Client: What is the starting design, and how does it sit on its target?

Consultant: It is a nanobody against the bacterial toxin CcdB, and the predictions give it no settled position. Every structure and effect on binding here comes from calculation, not experiment.

Client: The target sequence is: MTDQFDVYANVGQNKNIPYVVVVQSKIFDASPRRVVVPLVRKSTHSPTPSRFTPELTVSGHSVILQPLEMTSVPLAALSKPAGSLKDQGQTIIDALDELFTRSFG

The starting nanobody, numbered sequentially rather than by an antibody scheme, is: DVQLVESGGGLVQPGGSLRLSCAASGRISSRHSMGWFRQAPGKAREFVVAINGRGGTNDAVSLEGRFTISRDNAKNTVYLQINSLRPEDTAVYYCASPAPFSSSLRLFELAVDYWGQGTLVTVSS

Computed backbone of the complex, before any changes:
Amino acid sequence: MTDQFDVYANVGQNKNIPYVVVVQSKIFDASPRRVVVPLVRKSTHSPTPSRFTPELTVSGHSVILQPLEMTSVPLAALSKPAGSLKDQGQTIIDALDELFTRSFG
Amino acid sequence: DVQLVESGGGLVQPGGSLRLSCAASGRISSRHSMGWFRQAPGKAREFVVAINGRGGTNDAVSLEGRFTISRDNAKNTVYLQINSLRPEDTAVYYCASPAPFSSSLRLFELAVDYWGQGTLVTVSS
């Protein structure tokens, strides 16, 4: 069982993506899937943080949210808990709102 | 459901080549990402290469480009071409696929839902 904004270690080999964050609302907890967004390691090659790609802190580590890489994973793949970003949840929601907001002139 | 059946494994000499096939059946489309993992005896299963529905690929850096994935959407089949085979490539090779609509190659390893039964590749003199 996961809550919104729970963080899990990425058990794959991509060391630049140490974590993923669950962005799915808890009203979908019965689903066998979770919608996650990768958290990439802040480095000299990472993008400059912005409202869309905010810098966040997970267990003292600086990471950058990557909303364009949002992905659906099976619940079983979320096997290594790494904390929560619940107290930065509004920052994450604001970034996702930019992803889905339509500009209309 | 998706069913994955690998074939093409066998015994080969160092420096040789093999082409593995993975036939997919069930609820799968040309947009579906597919990929290959391998597991040597006594070791953890490791990612080899994946391909998305648009032909984009992502391979493990340590494999030095010796592994090439391709797909035939008409047959719902992906292929793994293994060149310049080395003894350390000896492993059971597994085809893998995420659920439909999951096309990310950057999180492919987390997104896998379906596994084949595996095909053995043995590289020995």
């Amino acid at each position: 069982m996961t809550d919104q904004f729970d963080v899990y270690a990425n058990v794959g080999q991509n060391k630049n993506i140490p974590y993923v964050v669950v962005v799915q609302s808890k009203i979908f907890d019965a689903s066998p899937r979770r919608v996650v967004v990768p958290l990439v390691r802040k480095s000299t090659h990472s993008p400059t943080p912005s409202r869309f790609t905010p810098e966040l802190t997970v267990s003292g580590h600086s990471v950058i949210l990557q909303p364009l890489e949002m992905t659906s994973v099976p619940l079983a793949a979320l096997s290594k808990p790494a904390g929560s970003l619940k107290d930065q949840g509004q920052t994450i929601i604001d970034a996702l709102d930019e992803l889905f907001t339509r500009s209309f002139g | 459901d998706v069913q994955l059946v690998e074939s093409g494994g066998g015994l080969v000499q160092p420096g040789g080549s093999l082409r593995l096939s993975c036939a997919a059946s069930g609820r799968i489309s040309s947009r579906h990402s597919m990929g290959w993992f391998r597991q040597a005896p006594g070791k953890a299963r490791e990612f080899v290469v994946a391909i998305n529905g648009r032909g984009g690929t992502n391979d493990a850096v340590s494999l030095e480009g010796r592994f090439t994935i391709s797909r035939d959407n008409a047959k719902n089949t992906v292929y793994l071409q293994i060149n310049s085979l080395r003894p350390e490539d000896t492993a059971v090779y597994y085809c893998a696929s995420p659920a439909p609509f999951s096309s990310s190659l950057r999180l492919f390893e987390l997104a896998v839902d379906y596994w084949g039964q595996g095909t053995l590749v043995t590289v020995s003199s």

The first trial pairs p.Ser103Phe with p.Arg106Gln in the binder's CDR3 loop. What happens?

Consultant: Computed binding goes up, and the pair becomes the running best. The nanobody now settles into place, with Gln106 against the target's Glu69, while Phe103 makes no lasting contact. Since the swaps arrive together, neither can take the credit.

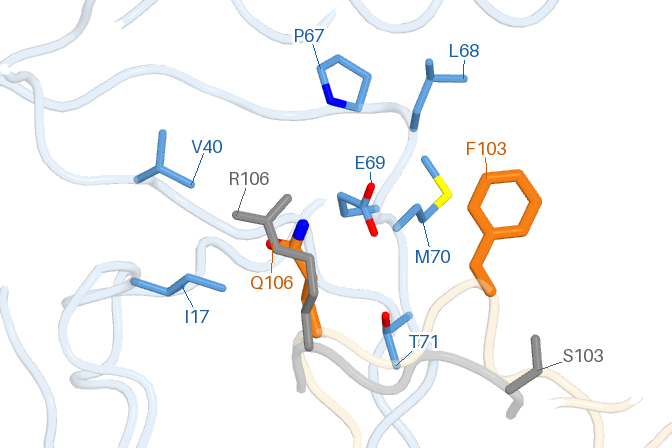
Swaps p.Arg106Gln and p.Ser103Phe near target Ile17, Glu69 and Thr71, with old side chains gray, new ones orange and target residues blue. Only one of the repeated predictions is pictured each time, with dashes for its possible hydrogen bonds; only those that persist from model to model count as bonds in the text.

Client: What about p.Ser104Asp with p.Glu109Gln, also in CDR3?

Consultant: That scores far below the running best. Ser104 normally touches and hydrogen-bonds to the target's Glu69, while Glu109 lies against target Gly12 and Gln13, bonding to the latter's backbone. The variant has no reliable placement. Aspartate might repel Glu69, but either swap could be responsible.

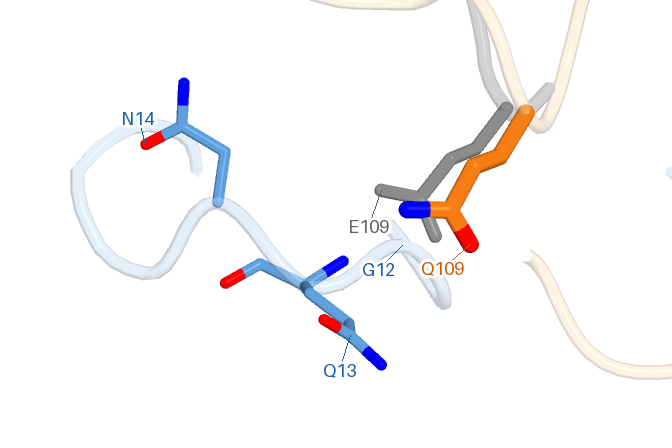
Swap p.Glu109Gln beside target Gly12, Gln13 and Asn14.

Client: And p.Phe101Tyr?

Consultant: The modelled interface deteriorates. Adding a hydroxyl to this CDR3 ring leaves the binding position uncertain. Phe101 has no persistent target contact to lose, so the contacts don't explain it.

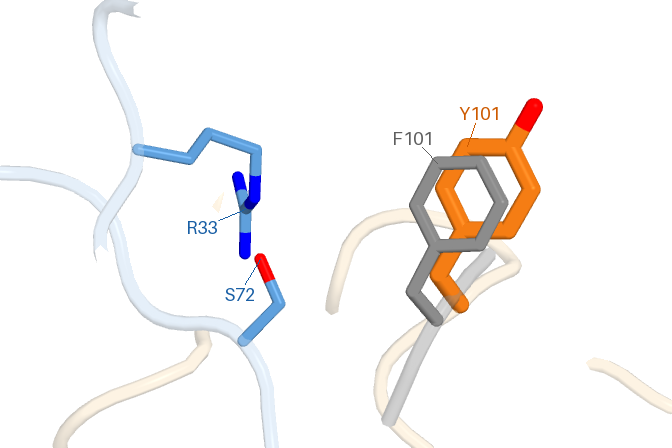
Swap p.Phe101Tyr near target Arg33 and Ser72.

Client: How does p.Pro100Val fare, one position earlier?

Consultant: It is favored by the calculation and joins the running best. Proline makes no consistent contact, whereas valine rests against Arg33 on a target strand. The backbone of the binder's framework residue Phe47 also gains a hydrogen bond to target Gln13. Valine may supply useful nonpolar surface, or removing proline may let the loop adjust.

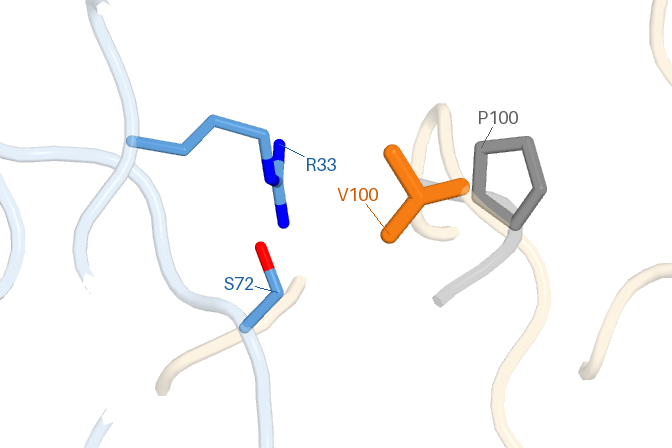
Swap p.Pro100Val near target Arg33 and Ser72.

Client: Suppose p.Ser102Thr and p.Leu107Phe go in together, both in CDR3.

Consultant: Computed binding drops sharply. Ser102 only grazes the target's Thr71, but Leu107 nestles among target Ile17, Val20, Pro38 and Thr71, a largely nonpolar patch. With both swaps, no dependable arrangement emerges. The aromatic ring may fit poorly there, though threonine's part isn't separated.

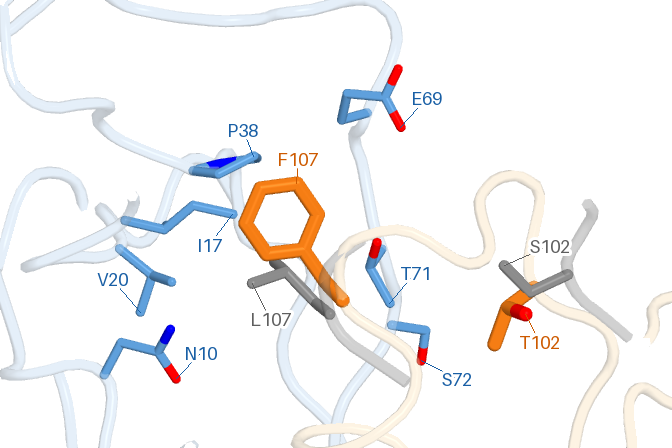
Swaps p.Leu107Phe and p.Ser102Thr, overlaid on the earlier design's pose, near target Ile17, Val20, Pro38 and Thr71.

Client: What does p.Asp113Glu do, late in CDR3?

Consultant: It gives a better predicted binder and is carried forward. Both acids form a salt bridge with the target's Arg33, but glutamate, one carbon longer, also reaches target Pro74. That packing plausibly outweighs two losses: binder Leu107's contact with Ile17, and a hydrogen bond from binder Ala111's backbone to Arg33.

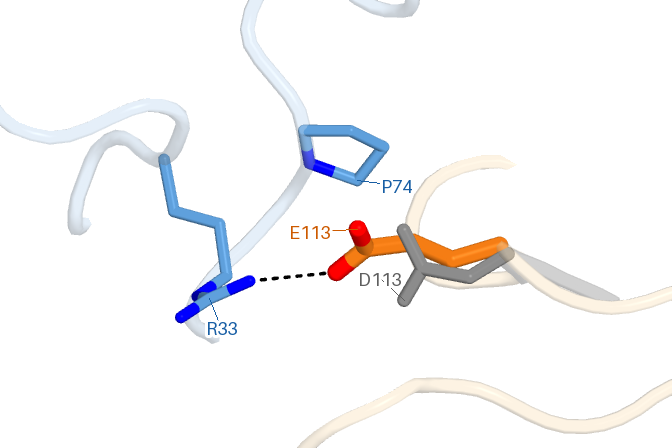
Swap p.Asp113Glu beside target Arg33 and Pro74.

Client: And p.Val100Asp?

Consultant: The calculation disfavors it, so valine stays. Aspartate replaces packing against the target's Arg33 with a salt bridge, and binder Gln106 picks up target Ile17. Glu113 already pairs with that arginine, so a second acid may not repay the cost of shedding its water.

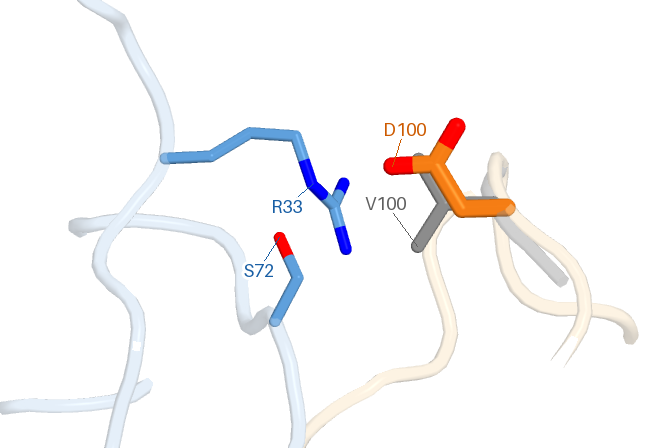
Swap p.Val100Asp near target Arg33 and Ser72.

Client: What follows from p.Leu110Lys in CDR3?

Consultant: A far poorer predicted binder. Leu110 sits against the target's Val73, on a strand, and Ala77, in a helix. With lysine, the complex has no well-defined geometry, probably because a charge is ill suited to those nonpolar neighbors.

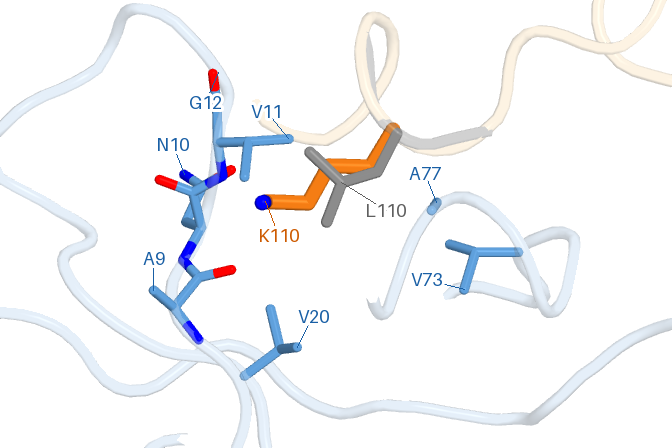
Swap p.Leu110Lys, overlaid on the earlier design's pose, near target Val11, Val73 and Ala77.

Client: Where does p.Leu107Gly rank?

Consultant: Well below the running best, by a large predicted margin. Glycine removes the side chain that meets target Val20, Pro38 and Thr71, and the placement becomes unreliable. This single swap suggests that Leu107 is an anchor, although glycine may also loosen the loop.

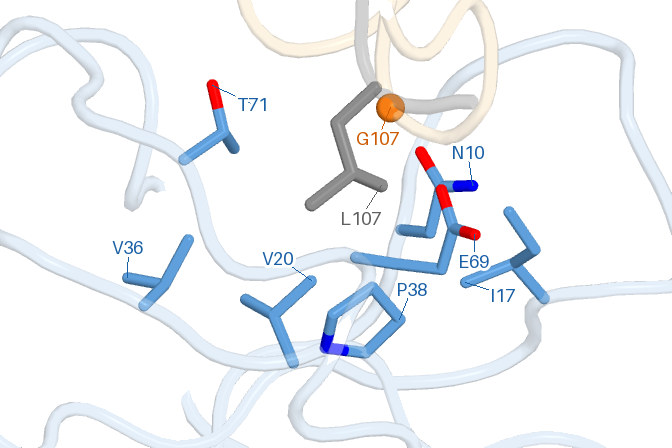
Swap p.Leu107Gly near target Val20, Pro38 and Thr71.

Client: How about p.Glu109Ser?

Consultant: Computed binding goes down. Serine keeps the contact with target Gly12 and hydrogen-bonds to Gln13 through both backbone and side chain, but loses glutamate's packing on Gln13. Binder Gln106 gains a hydrogen bond to Asn14, Leu107 regains Ile17, and Leu110 meets Val11. Those additions apparently cannot replace the longer side chain's fit along this target loop.

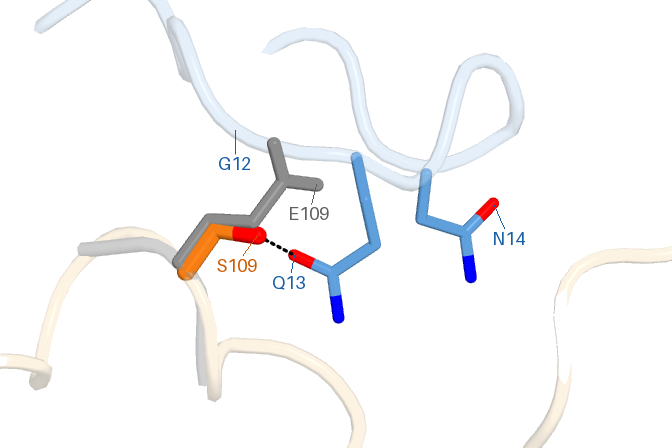
Swap p.Glu109Ser beside target Gly12, Gln13 and Asn14.

Client: And p.Leu107Pro combined with p.Glu113Asp?

Consultant: The modelled interface deteriorates badly. No stable placement is predicted, leaving neither leucine's hold on target Val20, Pro38 and Thr71 nor glutamate's on Arg33 and Pro74. Earlier designs settle with Asp113, so the short, backbone-constraining proline is the likelier cause, though it isn't tested alone.

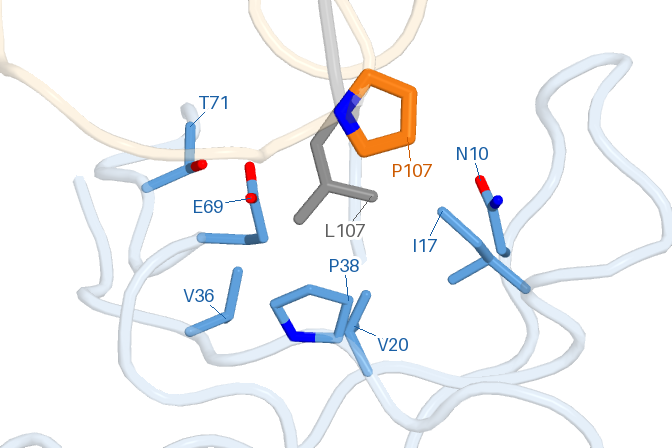
Swap p.Leu107Pro, overlaid on the earlier design's pose, near target Val20, Pro38 and Thr71.

Client: What is the outcome of p.Leu110Tyr?

Consultant: It is strongly disfavored by the calculation. Leucine's fit against target Val73 and Ala77 gives way to an uncertain arrangement. Tyrosine is uncharged, so size, shape or its polar hydroxyl may be the obstacle.

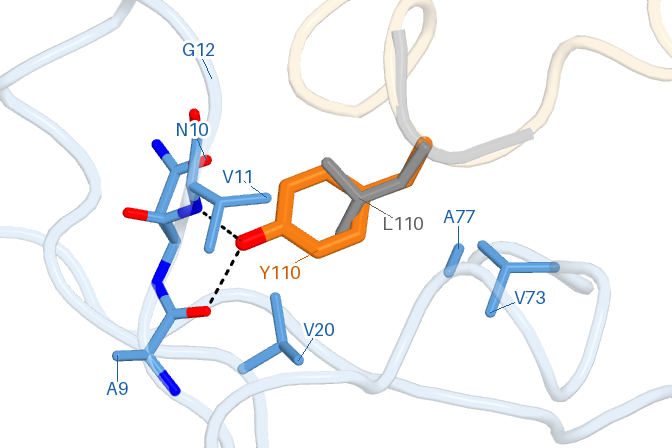
Swap p.Leu110Tyr near target Val11, Val73 and Ala77.

Client: And p.Ser102Gly?

Consultant: Computed binding is essentially unchanged, and the running best keeps serine. Its faint contact with the target's Thr71 disappears with glycine, which suggests that the contact contributes little.

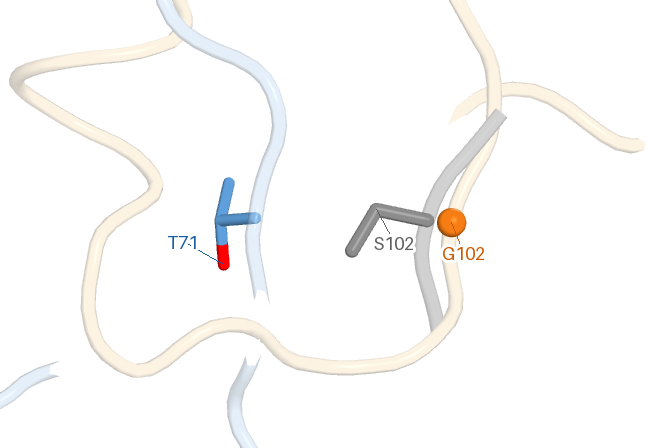
Swap p.Ser102Gly near target Thr71.

Client: What comes of p.Ser104Thr with p.Leu110Phe?

Consultant: The pair scores far below the running best. The nanobody no longer settles, so the hydrogen bond to target Glu69 and the packing on Val73 and Ala77 are unsupported. Phenylalanine may share tyrosine's difficulty at 110, but threonine's extra methyl could also interfere.

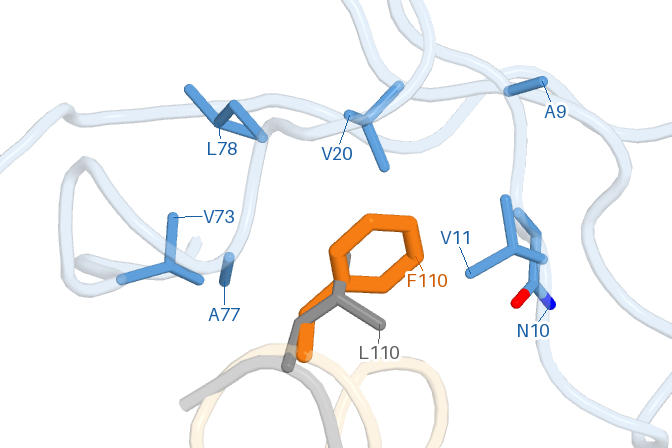
Swap p.Leu110Phe near target Val20, Val73 and Ala77.

Client: How do p.Gln106Arg and p.Glu109Thr do together?

Consultant: Computed binding falls steeply. Arg106 keeps the contact with target Glu69 and adds Ile17, while binder Val100 gains target Ser72. Thr109 still touches Gly12 and hydrogen-bonds to Gln13, but no longer packs against it. That echoes serine at 109, though the returning arginine may share the blame.

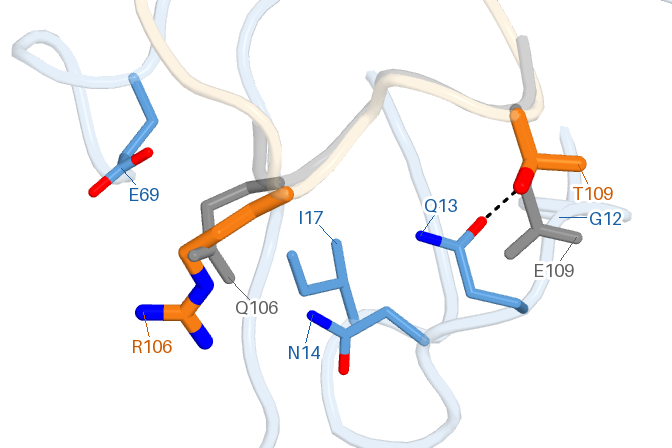
Swaps p.Gln106Arg and p.Glu109Thr near target Gly12, Gln13, Ile17 and Glu69.

Client: And p.Ala99Ile, near the start of CDR3?

Consultant: That makes a poorer predicted binder. Alanine and isoleucine both merely brush the target's Arg33, so the contacts offer no explanation.

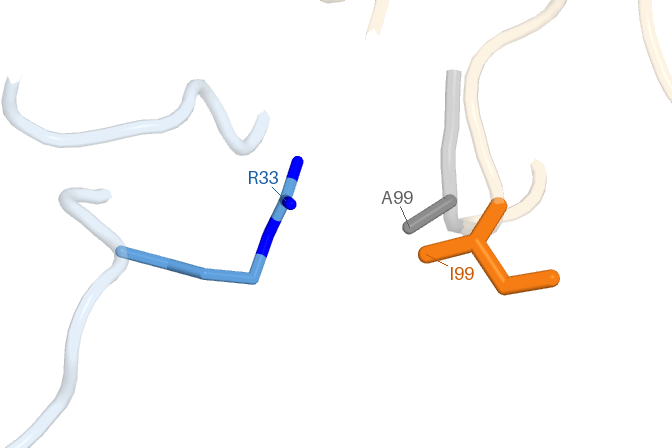
Swap p.Ala99Ile near target Arg33.

Client: Which design is best overall?

Consultant: The one carrying p.Pro100Val, p.Ser103Phe, p.Arg106Gln and p.Asp113Glu. It scores far above the start, although its predicted interface is only moderately certain.

Its sequence is: DVQLVESGGGLVQPGGSLRLSCAASGRISSRHSMGWFRQAPGKAREFVVAINGRGGTNDAVSLEGRFTISRDNAKNTVYLQINSLRPEDTAVYYCASPAVFSFSLQLFELAVEYWGQGTLVTVSS

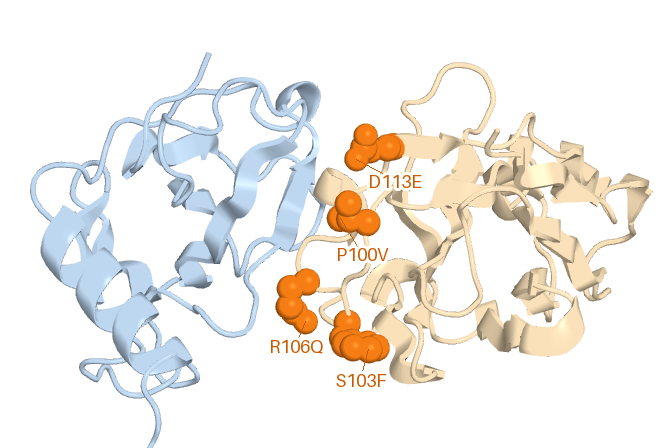
The final complex, with the target pale blue, the binder pale orange and side chains differing from the start as orange spheres.

Client: So what does this target want from a binder?

Consultant: The predictions favor a CDR3 with two leucine anchors: Leu107 against target Val20, Pro38 and Thr71, and Leu110 against Val73 and Ala77. They favor long acidic side chains on either side of Leu110, with Glu109 along target Gly12 and Gln13, and Glu113 pairing with Arg33 while touching Pro74. Nonpolar Val100 also suits Arg33. Neutral, polar Ser104 and Gln106 meet target Glu69, though neither is tested alone, and the backbone of framework Phe47 bonds to Gln13.

The calculations argue against glycine at 107, lysine or tyrosine at 110, shorter side chains at 109 and 113, aspartate at 100, isoleucine at 99 and tyrosine at 101. Phenylalanine at either anchor and proline at 107 are suspect, but appear only in paired swaps. Extra contacts, even a new salt bridge, do not guarantee a better predicted interface.